Heavy- and light-chain substitutions in an antibody Fv against a NIPSNAP domain-containing protein

Target, a NIPSNAP domain-containing protein from Actinomycetota (possibly one domain of it): MLEMGFFRVREAKVDDLRSWMKEIEDREGEVLETFRNEGTRHERAFLLEGSDGPVLVYVMEVDDPEKARRAYADSKLPIDAEHRRVMGEVLVGGAEAEELLNISARRER
Starting antibody, heavy and light variable domains: VH: QVQLQHSGGGLEQPGGSLRISCAASGFTSSNNEESWVRQAPGKGLQWVSTIDDFLGILHYADSVRGRFTVSRDTSKNMVYLQMNSLRVEDTALYYCVKEEFGNDFWGQGTLVTVSS VL: DIQMTQSPATLSVSPGETVTLSCRASQSVGSGVAWYRHKAGQAPMILVSGASNRGSGAPARFSGSGYGTEFTLTITSLQSEDFAVYYCLQTFRFKHTFGQGTKVEVK

Co-folded model of the target and the binder:
């Protein structure tokens, strides 16, 4: 299942966000352990310029969204704790998005 | 049926601590925010805290930051608000609120009284 | 913090009237505004989210509009259950802010 998150970024913290995302990429082994615990198959994040400031767009492919969120919330892995802390510092709000289309070709073979 | 059940309120002295809780049932979506909102006697609604389900990020009103802590017990579908260093101005009816895609669901509220 | 200022503070009206309640944000909040009706002895009820999206349980007589800093809630043909306190809430920031409320009372 694809899960989307839309978050407003504090303008003064945009460079901190970029630095953190680069650090995550360099720590792929720890990220893959998080993915195993969550049932996450793919994660992408985008920064775009919105009319009311910068917006972080998260896209995650997960087996079970509720299980993934609970595993992340309960995680004791250091990278997950750091991620929660950094996101709490750089994000200032949720951004509104209207889903216009949700079509899936197939779920499994 | 979606329901939020409160427990744990009561009377405490300034500087004391209380933990209040909220049990959730009947929810079918995992895309939720969980919030605490309070209303002091004769006053309007005041937002207290939110836990964001997508990123698990905690946010607090400035008046409670450092004193209150939100936590969850996922095995019991419970949300907790640990209130430390209580002040008289924390006296209020406390609601837990669970948001689901433009709708929200409110508990009945739990009264917390702080007086010396 | 973003301040939300509601006006009027109190509105005295008769059943069946149409009323408009106002909410002003201290800075742009886009469409990130919700409206609530709060009757004494009950939990607040969401009427509108996203400035104009009626909540699933909200009666059709409620409608919201606005963007940026100015928002309105319109109630057509007031019913007895509509004599209550109304709140706007900005959700544009995670640190949410309620307005101080507008009391709608029977004339």
């Amino acid at each position: 299942m694809l899960e989307m998150g839309f978050f407003r970024v504090r303008e003064a913290k945009v460079d901190d966000l970029r630095s953190w995302m680069k650090e995550i990429e360099d720590r792929e082994g720890e990220v893959l352990e998080t993915f195993r615990n969550e049932g996450t198959r793919h994660e992408r994040a985008f920064l775009l310029e919105g009319s009311d400031g910068p917006v972080l767009v998260y896209v995650m492919e997960v087996d079970d969204p509720e299980k993934a969120r609970r595993a992340y919330a309960d995680s004791k892995l250091p990278i997950d704790a750091e991620h929660r802390r950094v996101m709490g510092e750089v994000l200032v709000g949720g951004a509104e998005a209207e889903e216009l289309l949700n079509i899936s070709a197939r779920r499994e073979r | 049926q979606v329901q939020l059940q409160h427990s744990g309120g009561g009377l405490e002295q300034p500087g004391g601590s209380l933990r209040i809780s909220c049990a959730a049932s009947g929810f079918t979506s995992s895309n939720n925010e969980e919030s605490w909102v309070r209303q002091a006697p004769g006053k309007g609604l005041q937002w207290v805290s939110t836990i964001d389900d997508f990123l698990g990020i905690l946010h607090y009103a400035d008046s409670v930051r450092g004193r209150f802590t939100v936590s969850r017990d996922t095995s019991k579908n419970m949300v907790y608000l640990q209130m430390n260093s209580l002040r008289v101005e924390d006296t209020a009816l406390y609601y837990c609120v669970k948001e689901e895609f433009g709708n929200d669901f409110w508990g009945q509220g739990t009264l917390v009284t702080v007086s010396s | 913090d973003i301040q939300m200022t509601q006006s009027p503070a109190t509105l005295s009206v008769s059943p069946g009237e149409t009323v408009t309640l106002s909410c002003r944000a201290s800075q742009s909040v886009g469409s990130g505004v919700a409206w609530y009706r709060h009757k004494a002895g009950q939990a607040p009820m969401i009427l509108v989210s996203g400035a104009s999206n009626r909540g699933s349980g909200a009666p059709a007589r409620f409608s919201g509009s606005g963007y940026g800093t100015e928002f309105t809630l319109t109630i057509t043909s007031l019913q007895s259950e509509d004599f209550a306190v109304y709140y706007c809430l900005q959700t544009f920031r995670f640190k949410h802010t309620f307005g101080q409320g507008t009391k709608v009372e029977v004339k």

Residues are numbered sequentially along each chain, not by an antibody scheme. The target site centers on a hydrophobic patch made of F7, Y58, M60, M87, L91 and V92. Basic R8, R69 and R70 lie around it, as do acidic D52 and the loop carrying E96, E98 and E99. In the starting model, heavy F54, L55 and I57 (CDR-H2) and light F94 (CDR-L3) cover the patch. Light F92 packs on target R8 and D52, while heavy S30 and N31 (CDR-H1) hydrogen-bond to R69.

Both the structures and the changes in binding described here are computed by a model that scores predicted interfaces; nothing has been measured. Each mutant is compared with the template, the best design so far.

1. The first mutant carries light S28N and light F94W. S28 (CDR-L1) sits near target D52. F94 packs on F7, L91, V92 and G93, and its backbone pairs with that of V92. By the model, the mutant is about as likely to bind as the template, which stays. N28 finds no steady contact. W94 keeps the backbone pairing and most of the packing, reaches G94, and its side chain hydrogen-bonds to the backbone of L91. Probably one large aromatic simply does the work of another here.

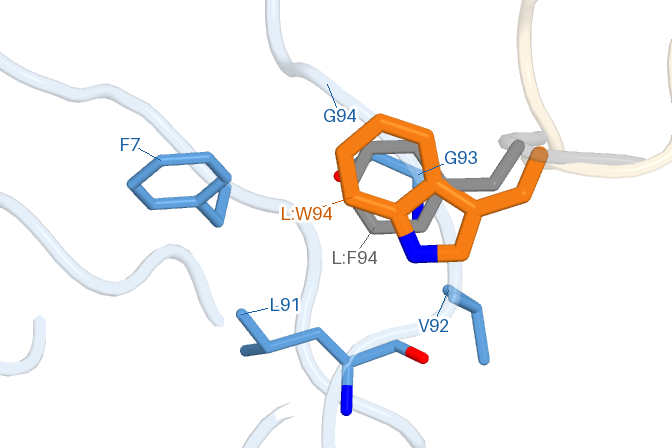
Light F94W, with the old side chain in gray, the new one in orange and target residues F7, L91, V92, G93 and G94 in blue. In every panel, a dashed line is a polar contact in that particular model; the discussion ignores those that don't recur across predictions.

2. Next come heavy S30Q, D52E and F54Y with light S28A. In the template, S30 packs on E66 and hydrogen-bonds to R69, heavy D52 lies close to F7, and F54 is buried among E3, M4, G5, F7, Y58 and M60. The mutant is expected to be a much weaker binder, and the template stays. The model gives no reliable placement, so new contacts can't be read. Tyrosine's added hydroxyl may suit this largely hydrophobic pocket poorly, but four substitutions share the result.

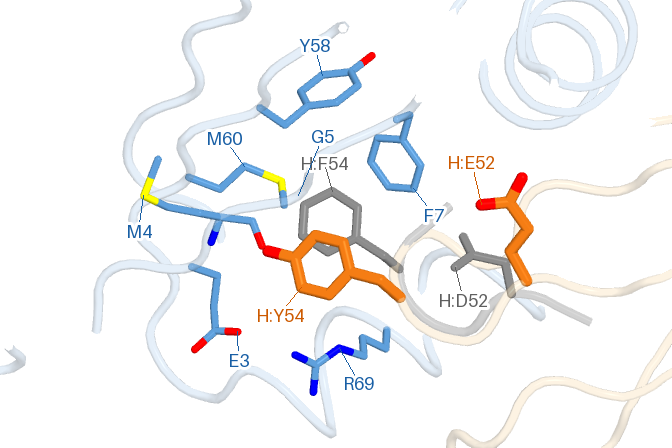
Heavy F54Y and D52E, with target residues E3, M4, G5, F7, Y58, M60 and R69.

3. This mutant combines heavy S30R, I57A and H59L with light F94V. I57 packs on M87 and G88, H59 has no steady contact, and S30 and F94 hold the places already described. By the score it is far inferior, and the template is kept. Again the pose is too uncertain to interpret. Both A57 and V94 are smaller than what they replace, so lost hydrophobic cover is a plausible cause, though not a separable one.

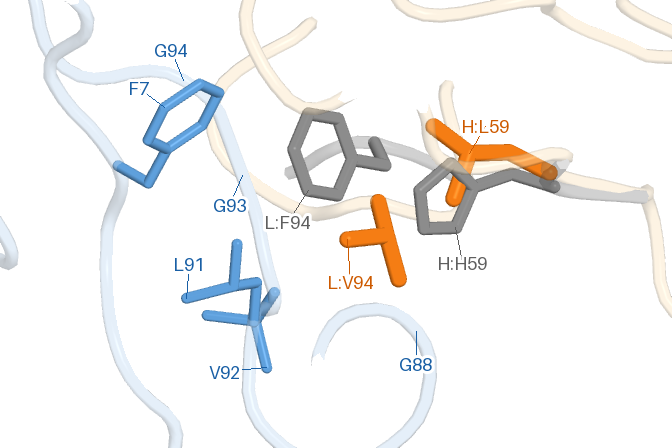
Light F94V and heavy H59L, laid onto the earlier design's pose, with target residues F7, G88, L91, V92, G93 and G94.

4. Heavy I57S and light F92E are tried together. I57 covers M87 and G88; F92 (CDR-L3) packs on R8 and target D52. The mutant is less likely to bind, by the model, and the template remains. No trustworthy contacts emerge for either new residue. Serine offers little hydrophobic surface to M87, which may be part of the problem; the share owed to F92E is unknown.

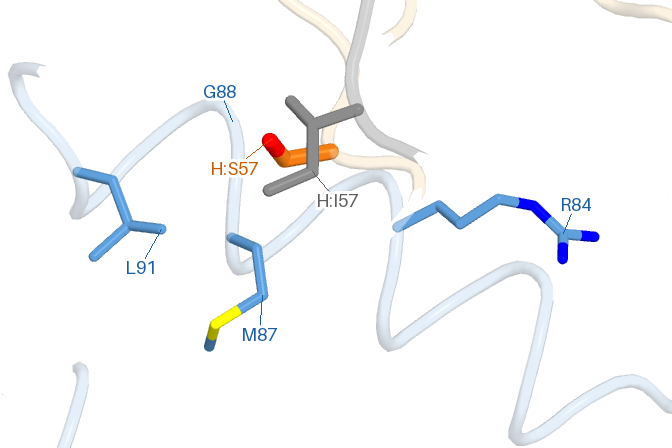
Heavy I57S, with target residues R84, M87, G88 and L91.

5. Two light-chain substitutions in CDR-L3 follow, T91S and F92L. T91 only grazes G94, whereas F92 packs on R8 and D52 of the target. A much weaker binder is expected, so the template is unchanged. With the predicted placement unreliable, the contacts don't explain the drop. One possibility is that leucine, lacking an aromatic ring, covers R8 less well.

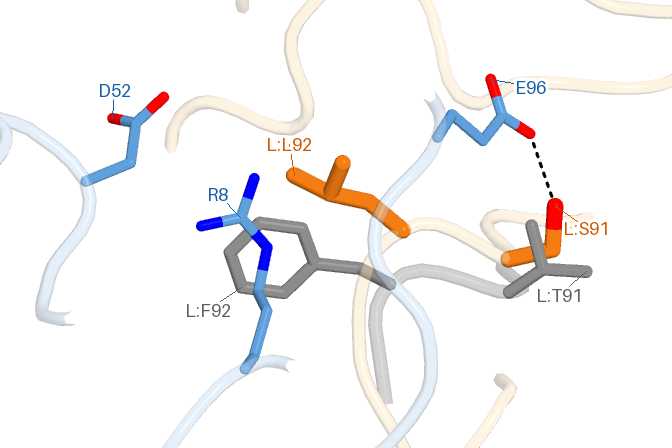
Light F92L and T91S, with target residues R8, D52 and E96.

6. Heavy L55I is paired with light F92G. L55 (CDR-H2) packs on F7, Y58 and M87, and F92 sits over R8 and target D52. The model makes this mutant far less likely to bind, and the template holds. The pose is again unsettled. Glycine has no side chain to pack with, which probably hurts; whether the subtler change from leucine to isoleucine matters can't be told.

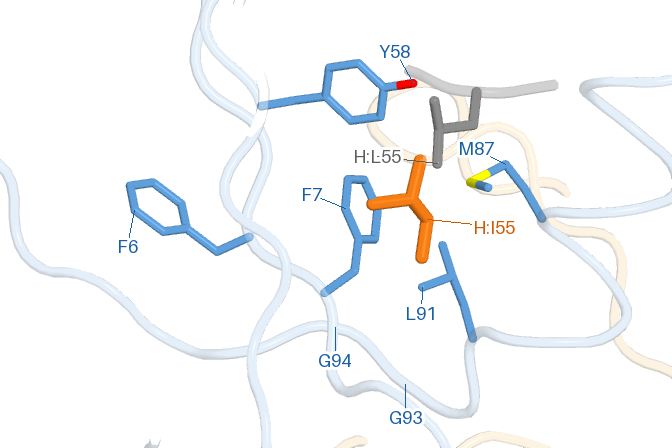
Heavy L55I, laid onto the earlier design's pose, with target residues F6, F7, Y58, M87, L91, G93 and G94.

7. Here heavy S30W, F54Y and L55S join light R93Q. S30 contacts E66 and R69, F54 and L55 fill the hydrophobic patch, and R93 (CDR-L3) packs on V92. The mutant is inferior by the score and the template stands. Its contacts can't be assigned with confidence. Small, polar S55 likely gives up packing against F7 and M87, but it is only one of four substitutions.

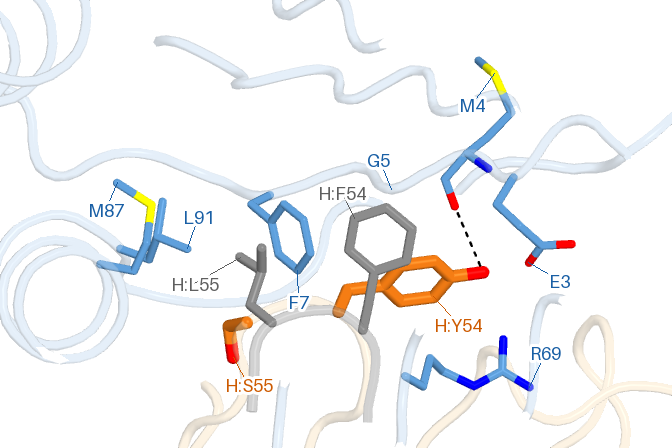
Heavy F54Y and L55S, with target residues E3, M4, G5, F7, R69, M87 and L91.

8. Heavy L55P and light F94N both alter residues on the hydrophobic patch: L55 on F7, Y58 and M87, F94 on F7, L91, V92 and G93. The outcome is a much weaker predicted binder, and the template carries on. No dependable interface remains to inspect. Polar asparagine is a poor substitute for phenylalanine among such neighbors, which may explain part of the loss.

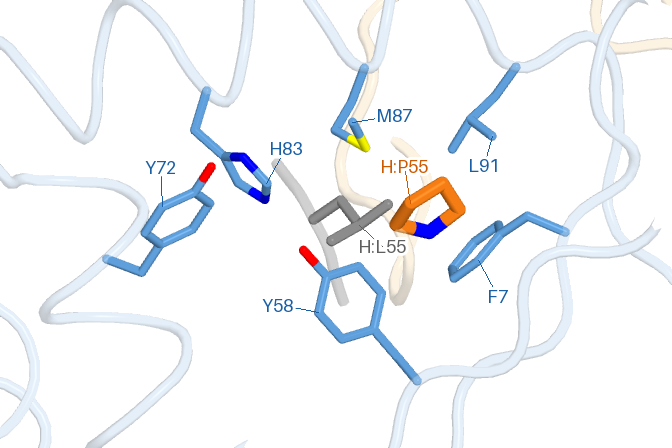
Heavy L55P, laid onto the earlier design's pose, with target residues F7, Y58, Y72, H83, M87 and L91.

9. Heavy I57T is combined with light F92R and F94V. The old residues pack on M87 and G88, on R8 and D52, and on the F7–V92 area respectively. By the model, this mutant is far less likely to bind; the template is kept. Where the new side chains settle is unclear. R92 brings a positive charge close to R8, also positive, so repulsion may contribute.

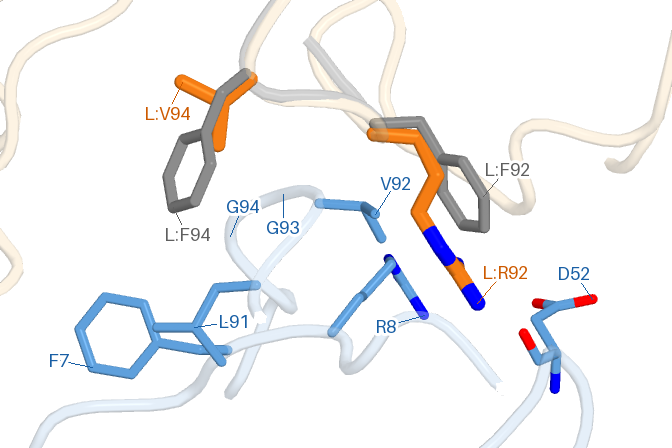
Light F94V and F92R, laid onto the earlier design's pose, with target residues F7, R8, D52, L91, V92, G93 and G94.

10. Four substitutions arrive at once: heavy S30V and light F92Y, R93H and F94K. S30 bonds to R69, F92 packs on R8 and D52, R93 on V92, and F94 on F7, L91, V92 and G93. The score puts the mutant far below the template, which stays. The predicted arrangement is not firm enough to read. A charged lysine at 94 probably fits badly against nonpolar L91 and V92, though the others may matter as well.

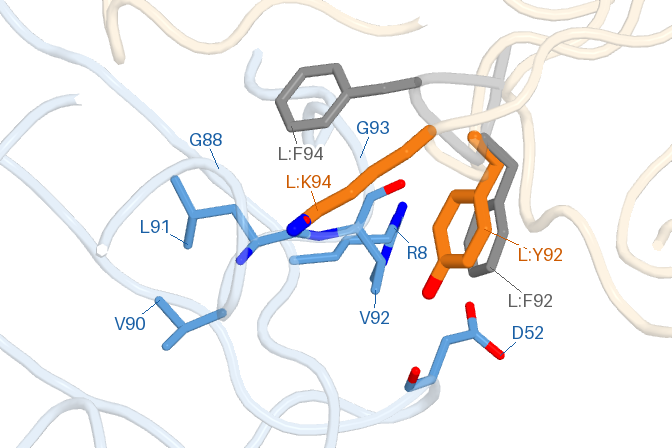
Light F94K and F92Y, laid onto the earlier design's pose, with target residues R8, D52, G88, V90, L91, V92 and G93.

11. Heavy N31S and light R93T are next. N31 (CDR-H1) hydrogen-bonds to R69, and R93 packs on V92. This mutant is expected to be a stronger binder and becomes the template. S31 has no steady contact, and T93 lies only lightly against R8, V92 and G93. Elsewhere, heavy F101 (CDR-H3) now packs on E96 and E98, and light Y67 bonds to the backbone of S51. Removing a positive charge near R8 may help, but the two substitutions aren't separated.

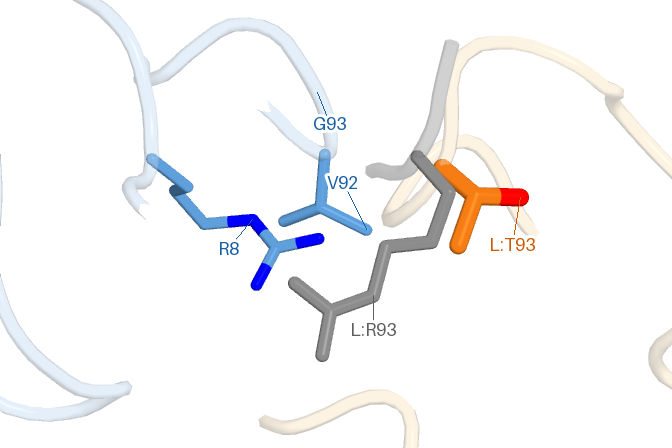
Light R93T, with target residues R8, V92 and G93.

12. On the new template, heavy D53N and L55N are combined with light F92I and T93V. D53 (CDR-H2) forms a salt bridge with R69, L55 packs on F7 and M87, F92 packs on R8 and D52 with a backbone hydrogen bond to R8, and T93 sits lightly near R8. The mutant is predicted to bind far more weakly, leaving the template in place. No clear pose is available. Neutral N53 can't form that salt bridge, one likely cost among several.

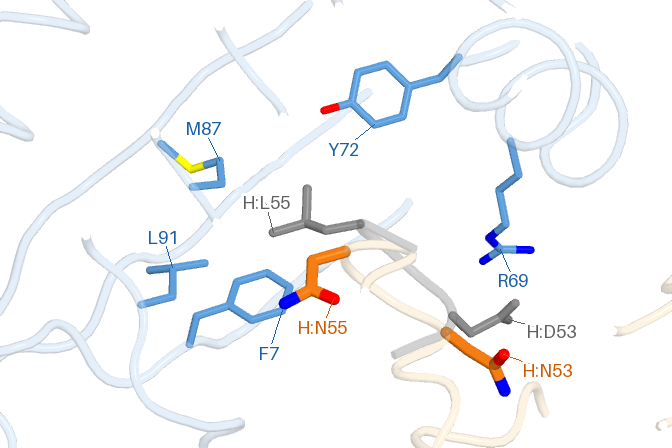
Heavy L55N and D53N, laid onto the earlier design's pose, with target residues F7, R69, Y72, M87 and L91.

13. Heavy L55F and light F94W are tested together. L55 packs on F7 and M87; F94 packs on L91, V92 and G93 and pairs with the V92 backbone. Superior by the score, the mutant becomes the template. F55 now reaches F7, Y58, M87 and L91, while W94 regains F7 and keeps the pairing. Heavy I57 also picks up G88, but F101 loses E96 and E98. Larger aromatic surfaces over the patch are the likely benefit, with the credit shared.

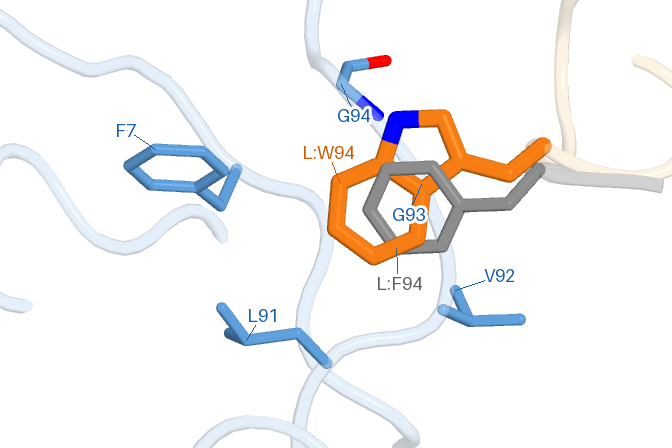
Light F94W, with target residues F7, L91, V92, G93 and G94.

14. Heavy T28S, S30I, F101Q and G102F all fall in CDR-H1 or CDR-H3. T28 has no steady contact, S30 bonds to R69 through its backbone, F101 packs on F6, and G102 is just within reach of A97. This mutant is more likely to bind, by the model, and is carried forward. I30 only skims E3 and R69, Q101 and S28 hold nothing steadily, and F54 loses M60. F102, however, packs on E96 and E98. That new contact, where glycine had no side chain to offer, is the likeliest gain.

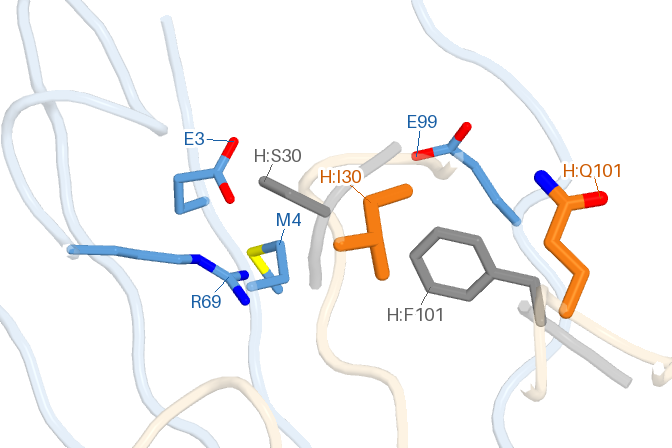
Heavy S30I and F101Q, with the old binder laid onto the new pose and target residues E3, M4, R69 and E99.

15. Heavy I57L is joined by light G32S and N53R. I57 packs on M87 and G88, G32 (CDR-L1) has no steady contact, and N53 (CDR-L2) lies near E96. The result is a stronger predicted binder, which replaces the template. L57 keeps the same two neighbors, S32 hydrogen-bonds to R8, and R53 forms a salt bridge with E98. The attraction between opposite charges on R53 and E98 is a reasonable explanation, though no substitution is tested alone.

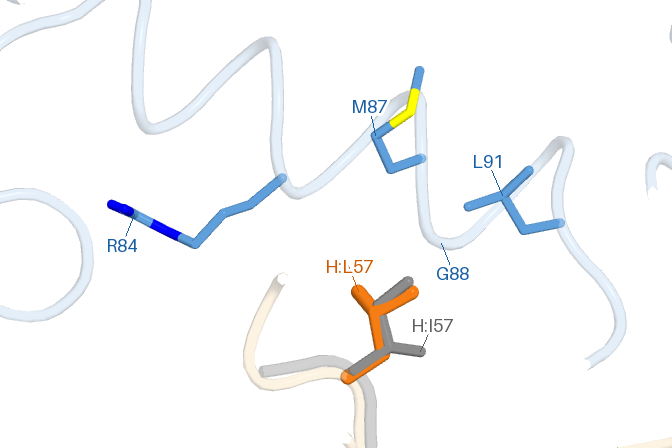
Heavy I57L, with target residues R84, M87, G88 and L91.

The mutant from paragraph 15 is the overall best, and by the model it is far more likely to bind than the starting antibody.

Final antibody, heavy and light variable domains: VH: QVQLQHSGGGLEQPGGSLRISCAASGFSSISNEESWVRQAPGKGLQWVSTIDDFFGLLHYADSVRGRFTVSRDTSKNMVYLQMNSLRVEDTALYYCVKEEQFNDFWGQGTLVTVSS VL: DIQMTQSPATLSVSPGETVTLSCRASQSVGSSVAWYRHKAGQAPMILVSGASRRGSGAPARFSGSGYGTEFTLTITSLQSEDFAVYYCLQTFTWKHTFGQGTKVEVK

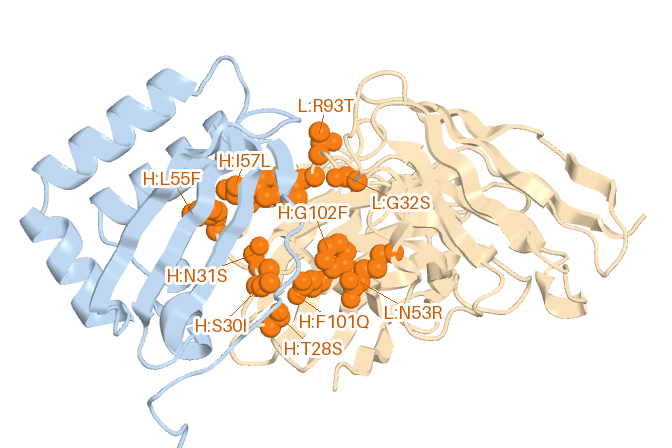
The whole final complex, with the target in pale blue, the binder in pale orange and the side chains that differ from the start as orange spheres.

What this target wants from a binder, as far as the predictions show, is broad hydrophobic cover with charges matched at the rim. Heavy 54, 55 and 57 and light 94 carry the center. The predictions favor phenylalanine at heavy 54 and 55, leucine at heavy 57 and tryptophan at light 94, although tryptophan makes little difference in its first trial. Small or polar replacements at heavy 55 and 57, and valine, asparagine or lysine at light 94, appear only in weaker mutants, always alongside other changes. Tyrosine at heavy 54 fares no better, with the same doubt.

Light 92 is best left as phenylalanine beside R8 and D52: six different replacements all occur in losing combinations, though none is tested alone. At the acidic loop, an aromatic at heavy 102 and a positive side chain at light 53 look favorable. Light S32 adds a polar contact to R8, and heavy D53 is worth keeping negative opposite R69. Heavy 30 and light 93 remain unsettled, since their substitutions always come in company. Above all, the predictions advise against trimming the hydrophobic center or placing like charges together.